# Side-chain changes in a minibinder against Campylobacter phospholipid:lipid A palmitoyltransferase

The target is phospholipid:lipid A palmitoyltransferase from Campylobacter.

Target sequence: MVRKIFLFVLLLSSIFADEDFLTTLKKEFIKAKDEGKPALIIPINTWHNRWFYDDEHLSRYNEKPLGLGFAQWISEEKINYGLFGIVFNDSNYHLQTMFGYIKHYHLNDDVVKFSLGYIVGLTQRKEYWYIPIPLPLPSASLSYKKLAVQFAYVPGVKNNGNVLFSWISWTF

Starting minibinder: SKKEFVKAYLRIALKNAKENGDDPEEVKEFEELVNESLEEVDKSSEDEVALVFAAFLLEILDFNQ

The two are predicted to dock like this:
Amino acid sequence: MVRKIFLFVLLLSSIFADEDFLTTLKKEFIKAKDEGKPALIIPINTWHNRWFYDDEHLSRYNEKPLGLGFAQWISEEKINYGLFGIVFNDSNYHLQTMFGYIKHYHLNDDVVKFSLGYIVGLTQRKEYWYIPIPLPLPSASLSYKKLAVQFAYVPGVKNNGNVLFSWISWTF
Amino acid sequence: SKKEFVKAYLRIALKNAKENGDDPEEVKEFEELVNESLEEVDKSSEDEVALVFAAFLLEILDFNQ
Repeated sequence: MVRKIFLFVLLLSSIFADEDFLTTLKKEFIKAKDEGKPALIIPINTWHNRWFYDDEHLSRYNEKPLGLGFAQWISEEKINYGLFGIVFNDSNYHLQTMFGYIKHYHLNDDVVKFSLGYIVGLTQRKEYWYIPIPLPLPSASLSYKKLAVQFAYVPGVKNNGNVLFSWISWTF
Repeated sequence: SKKEFVKAYLRIALKNAKENGDDPEEVKEFEELVNESLEEVDKSSEDEVALVFAAFLLEILDFNQ
């Protein structure tokens, strides 16, 4: 717990202090809002990493989120970025929201593209009184034309975090 | 400024706790945390406030554990 808390503090502090990163993120977010292509987001799964969860906790947690979301994508040769918002049932069957920015860097140049990137989002959960909590998350995408299956990993500790969240994105 | 952003966030966090908190004792403890954090922001330089903000976020995540 202490080591991962320290790393989280360092990451958030670094992001919040980096004026150049924040300026670029704001510019790209606004461009996605004004010029992005709309997409539908459908959550698929919240996989709790079995290496970090005991059977008692796993038996209680929801791994099939029911929800719906949207995105606005800017697609370029080497990158895909945009804004998104989603509402879904979380691990405790409570309403959760997530809104923010995603950027994916293409790793290949083929019809089926594999990408790695990150999310900078705000999430609201009942457990935190729906206070908007900023979350920087690693993300991946596997895309073909208008369809993408995308992933985010929430790092954590034993029985908390360490969840792989997956969803479909369909661009109109 | 970053200090003004963090102070606004702290005030929003307290507002949410008061509106959505079920246990008055938990909300009172959180209000004390918010007030202490506001004092720490006032003492902080613009370079230091990022750490104060991150520490407060960790306190939120631990508060309901």

All structures here are computed, and every statement about binding rests on a predicted score for the interface rather than on a measurement.

## D62L

The first variant carries D62L in the binder's third helix, and predicted affinity is essentially unchanged. Neither the aspartate nor the leucine keeps a steady contact with the target, so exchanging a charge for a hydrophobic group appears to offer nothing here. The starting design remains the baseline.

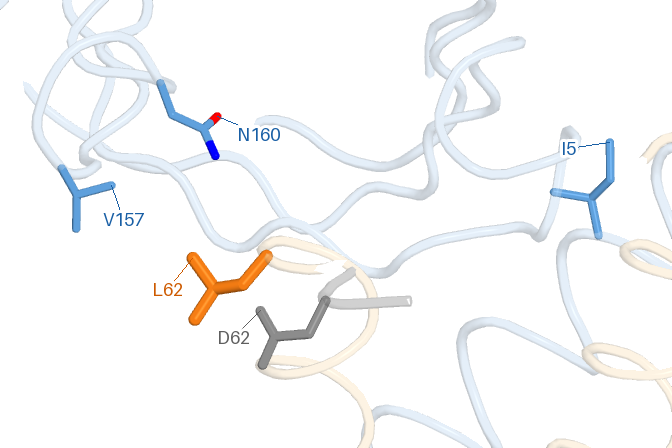
The D62L change near target I5, V157 and N160, with the old side chain in gray, the new one in orange and the target's residues in blue. The close-ups each come from a single predicted structure, whose polar contacts are dashed; a bond that most other predictions lack is treated as absent in the text.

## A13I, N16Y and L51A

With A13I and N16Y in the first helix and L51A in the third, predicted affinity decreases sharply. In the baseline, binder A13 and N16 both rest against target I131, and N16 hydrogen-bonds to the backbone of target W129 and Y130. Binder L51 only grazes target S13.

The variant cannot be placed on the target with confidence. Two larger side chains may crowd the target's loop, and tyrosine is unlikely to reproduce the bonds of a short amide, but the effects cannot be separated. The changes are dropped.

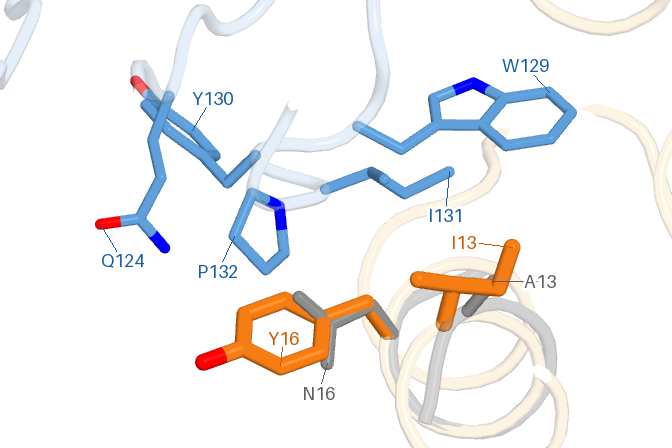
The N16Y and A13I changes beside target W129, Y130, I131 and P132.

## F5W, A13N, L57I and L58T

Combining F5W and A13N in the first helix with L57I and L58T in the third is expected to reduce affinity greatly. All four original residues make nonpolar contacts: binder F5 with target F16, A13 with target I131, L57 with target P134, and L58 with target F8 and V9.

No reliable binding mode emerges. With several patches disturbed together, no single change can be blamed, and the baseline stands.

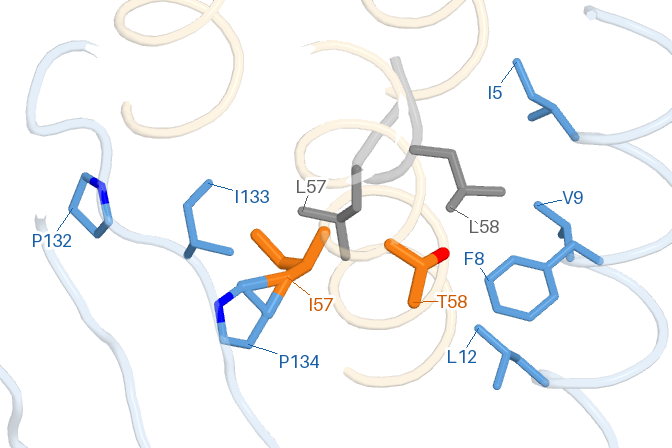
The L57I and L58T changes among target I5, F8, V9, L12, I133 and P134.

## Q65L

Q65L, at the binder's C-terminus, is far inferior by the score. The glutamine only brushes target Y128 and N160, yet with leucine the model finds no convincing placement. Such light contacts do not explain so large a loss. Glutamine is retained.

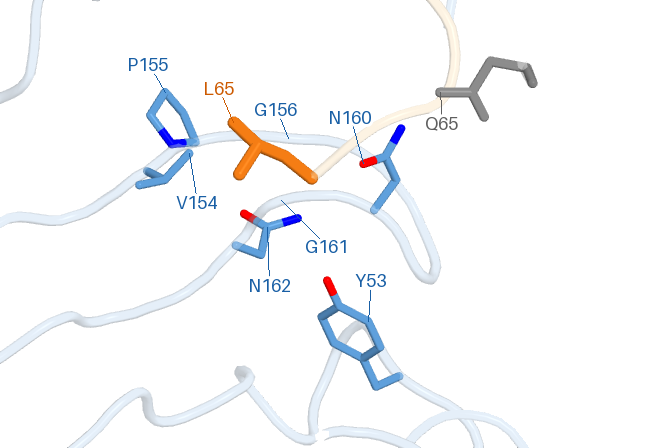
The Q65L change, laid onto the earlier design's pose, near target P155, G156 and N160.

## K2I, A17E and F53W

The modelled interface deteriorates severely with K2I and A17E in the first helix and F53W in the third. In the baseline, binder K2 hydrogen-bonds to the backbone of target F16 and A17, and both K2 and binder F53 lie against target F16. Binder A17 touches target W129.

The variant has no dependable pose. Isoleucine lacks lysine's amino group, glutamate brings charge to a nonpolar contact, and tryptophan needs more room than phenylalanine. Any of these could matter, and none is kept.

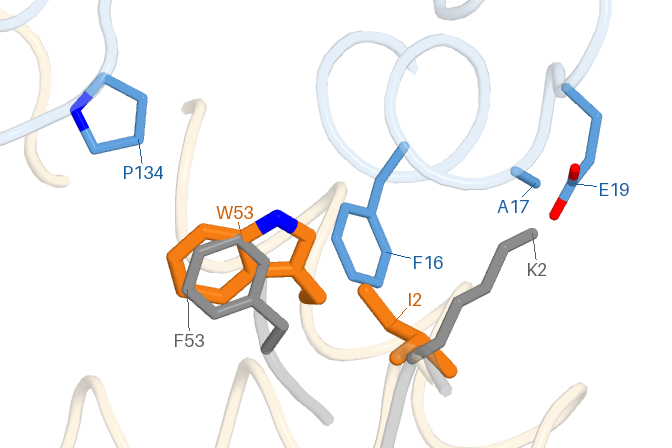
The K2I and F53W changes, laid onto the earlier design's pose, with target F16, A17, E19 and P134.

## N64L

With N64L, at the end of the third helix, predicted affinity increases. The asparagine touches target E127 and hydrogen-bonds to its backbone, whereas the leucine settles against the rings of target Y128 and W129.

Elsewhere, binder N16 loses its bonds to the backbone of target W129 and Y130, and binder I60 leaves target Y128. A reasonable inference is that covering aromatic surface with leucine outweighs these losses, since exposed hydrogen bonds must compete with water. This variant becomes the baseline.

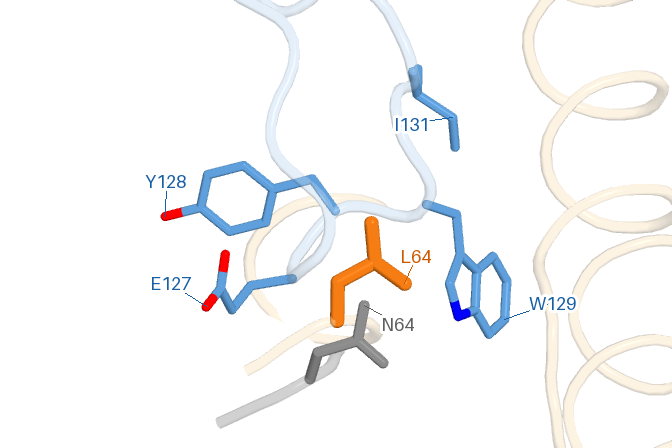
The N64L change beside target E127, Y128, W129 and I131.

## D62L in the presence of L64

Applied to the new baseline, D62L is expected to hurt. Position 62 again has no steady partner, but the binder shifts. Its K2 loses a backbone hydrogen bond and packing with target F16, along with a salt bridge to target E19, and meets target I15 instead. Binder F5 picks up target F8 and L11.

The loss of the lysine's polar contacts may account for the decline, although nothing at position 62 explains the movement. The baseline keeps D62.

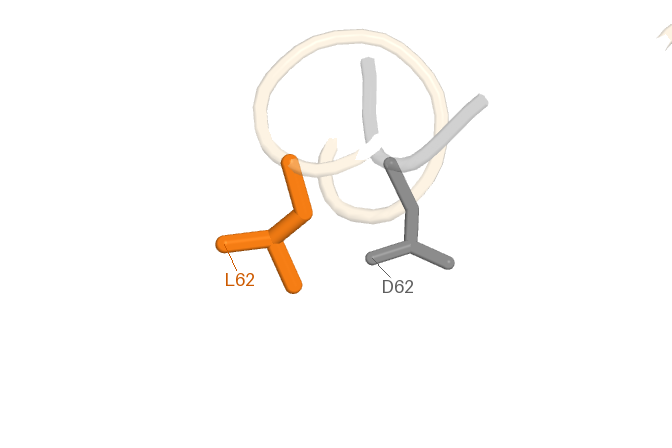
The D62L change, with no target residue close enough to be drawn.

## K28E

K28E reverses a charge in the second helix and leaves the score about level. Neither side chain engages the target steadily, which is consistent with a position outside the interface. The change is not carried forward.

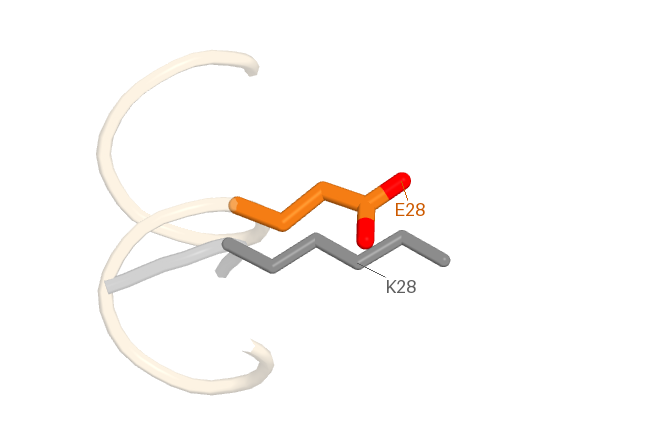
The K28E change, with no target residue near enough to appear.

## F5Y, L51A and F63H

A variant with F5Y, L51A and F63H is inferior by the score. Tyrosine at binder position 5 does not hold the contact with target F16, and alanine at 51 gives up a light touch on target S13. Histidine at 63 still lies against target W129, as phenylalanine does.

The binder moves, and its K2 is separated from target F16 and E19. Binder N16 regains its bond to the backbone of target Y130, while binder L58 and L61 reach target L7 and Y128, respectively. These gains apparently fail to offset the weaker hold around target F16, and the baseline is unchanged.

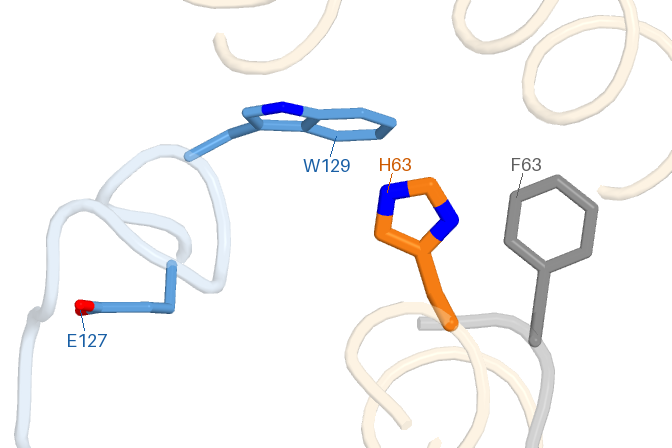
The F63H change next to target E127 and W129.

## N16M, N20Y, A54I and L64Y

Predicted affinity decreases with N16M, N20Y, A54I and L64Y together. Each new side chain extends its local contacts. Binder M16 adds target Y130 to I131, and Y20 covers target W129 and Y130. Binder I54 fits against target V9, L12 and S13, while Y64 keeps target Y128 and W129 and hydrogen-bonds to the latter.

However, the bond from binder N20 to the backbone of target W129 disappears, and target F16 loses its bond to binder K2 and its contact with binder V6. Added bulk may prevent the binder from seating well on both the loop and the helix. The set is discarded.

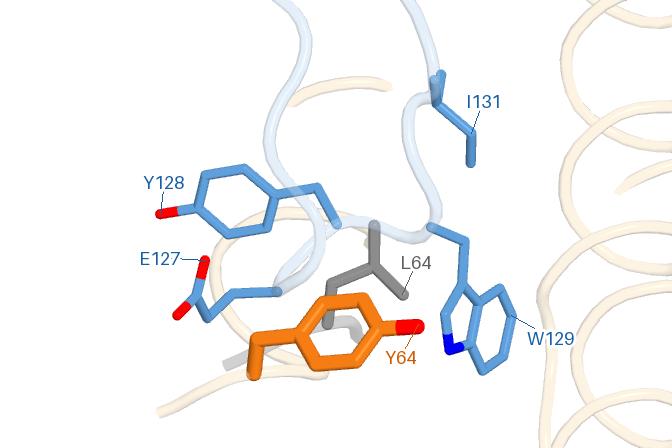
The L64Y change beside target E127, Y128, W129 and I131.

## F30V, L58I and L64M

F30V in the second helix, with L58I and L64M in the third, is expected to reduce affinity substantially. Binder F30 spans target W129 and I131, but valine reaches only W129, and binder I60 also loses I131. Isoleucine at 58 keeps target V9 and trades I5 for F6. Methionine at 64 retains the leucine's partners and adds target E127.

Binder N16 bonds to the backbone of target Y130 and binder L61 gains target Y128. Still, uncovering target I131 is a plausible cost, though it is not tested alone. The baseline stays.

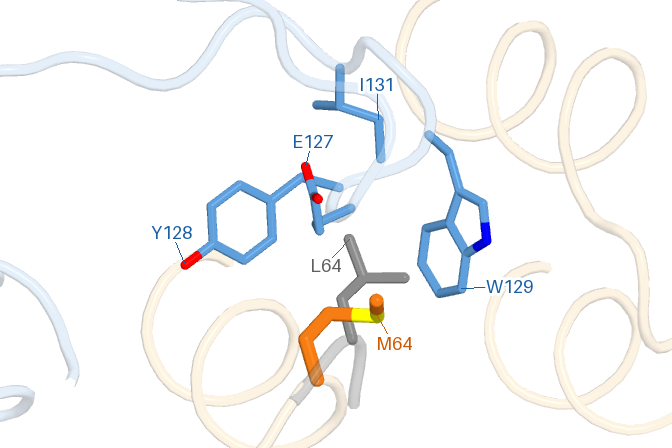
The L64M change with target E127, Y128, W129 and I131.

## F5L, N16D, A50S and L57F

The variant carrying F5L, N16D, A50S and L57F scores far below the baseline. Binder F5 and A50 both touch target F16, and neither the leucine nor the more polar serine maintains that contact. The pose shifts, detaching binder K2 from target F16 and E19.

Aspartate at 16 adds target Y130 to I131, though it places a charge against largely nonpolar side chains. Phenylalanine at 57 adds target I133 to P134. The loss of several partners around target F16 is a likely contributor to the result, and the changes are dropped.

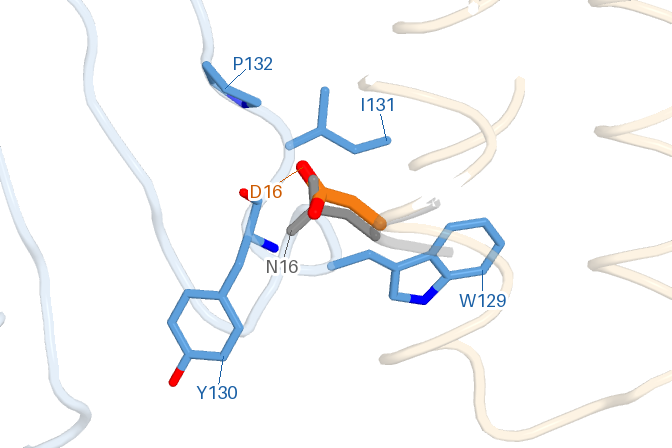
The N16D change near target W129, Y130, I131 and P132.

## N16G, G21N and A54V

With N16G, G21N and A54V, the modelled interface deteriorates markedly. Glycine at binder position 16 only skims target W129 and I131, and binder I60 loses I131 too. Asparagine in the binder's loop at 21 meets target W129, and valine at 54 contacts target V9, L12 and S13.

Thinner coverage of target I131 may again matter. Glycine also tends to destabilize a helix, while replacing a loop glycine can strain a turn. None of these changes is adopted.

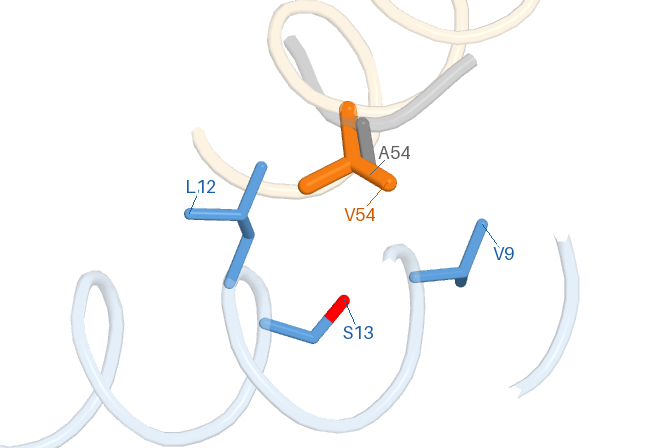
The A54V change facing target V9, L12 and S13.

## A13M

A13M on its own is expected to hurt badly. The alanine sits against target I131, and methionine leaves the binder without a credible pose. Variants containing isoleucine or asparagine here behave the same way, suggesting room for little more than a methyl group. A13 stays.

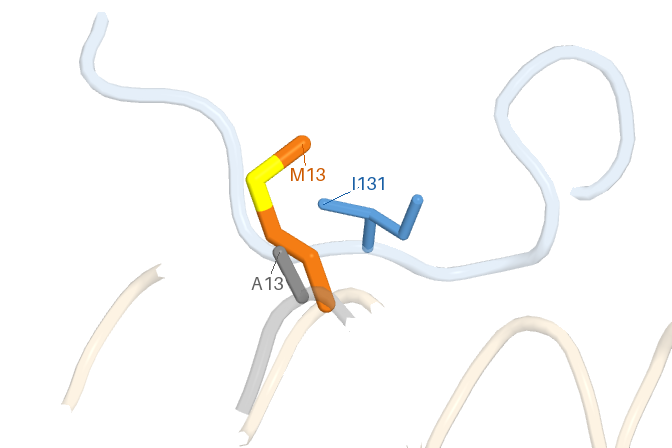
The A13M change beside target I131.

## F5W, V49I and L58Q

Together, F5W, V49I and L58Q are expected to enhance affinity. Tryptophan at binder position 5 keeps the contact with target F16 and offers a broader ring. Isoleucine at 49, like valine, barely reaches that residue. Glutamine at 58 lies against target F6 and V9, where leucine meets I5 and V9.

The backbone of binder A50 gains a hydrogen bond to target S13, while binder I60 loses target I131 and binder L61 loses target F8. This variant alone cannot show which change helps, but it does show that tryptophan can be accommodated at position 5. All three enter the baseline.

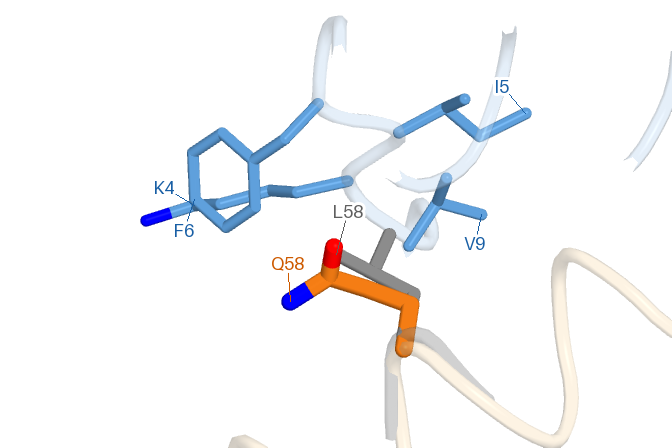
The L58Q change near target K4, I5, F6 and V9.

## S37T, I60M, D62L and F63L

The modelled interface improves with S37T, I60M, D62L and F63L. Binder I60 only grazes target I133, whereas the longer, flexible methionine reaches target I131. Leucine at 62 lightly touches target V2 and I5, and binder L61 recovers target F8. Leucine at 63 gives up the contact with target W129, and position 37 in the second helix has no steady partner before or after.

Renewed packing on target I131 and F8 may underlie the gain, but no change is isolated. D62L, previously neutral or unfavorable, may simply be tolerated in this setting. The four changes are carried forward.

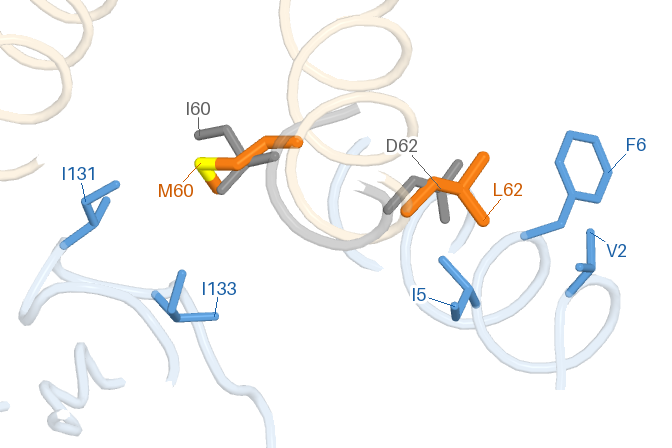
The I60M and D62L changes with target V2, I5, F6, I131 and I133.

## W5F

When W5F restores the original residue, predicted affinity decreases. Both rings rest on target F16, and binder L61 even gains target I133 in this variant. Because the change is made alone, it supports a real contribution from tryptophan to the score in this background, perhaps through its larger aromatic surface. W5 is retained.

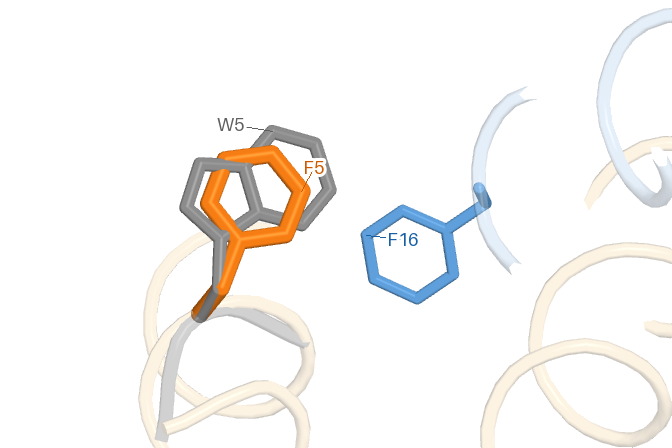
The W5F change against target F16.

## The resulting design

The best design carries F5W, S37T, V49I, L58Q, I60M, D62L, F63L and N64L. It is far superior to the starting design by the score, and its interface is modelled with confidence.

Final sequence: SKKEWVKAYLRIALKNAKENGDDPEEVKEFEELVNETLEEVDKSSEDEIALVFAAFLQEMLLLLQ

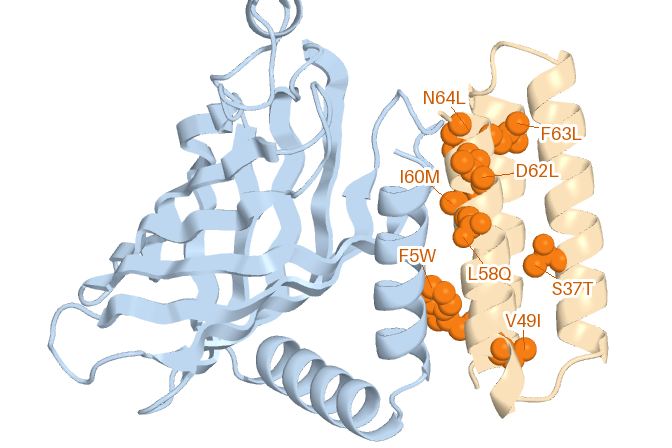
The whole final complex, with the target in pale blue, the binder in pale orange and the side chains that differ from the start as orange spheres.

## What the target wants from a binder

The predictions favor a binder that holds two largely hydrophobic regions at once. On the target's helix, F16 is surrounded by binder K2, W5, V6, A50 and F53. Tryptophan is preferred to phenylalanine at position 5, and lysine at 2 supplies a backbone hydrogen bond and a salt bridge to target E19. Further along, binder A54, Q58 and L61 cover target S13, V9, I5 and F8.

On the target's stretch from Y128 to P134, the predictions favor leucine at binder position 64, against Y128 and W129, and alanine at 13, against I131. Binder F30 and M60 also cover target I131, and binder L57 meets target P134. Polar groups at binder Y9, N16 and N20 bond to the backbone of target P132, Y130 and W129, respectively.

The predictions argue against enlarging binder A13, putting leucine at 65, or displacing K2. Variants that replace N16, shrink F30 or enlarge A54 also score lower, though always alongside other changes. Extra local contacts are not favored for their own sake, particularly when they come with a looser hold on target F16 or I131.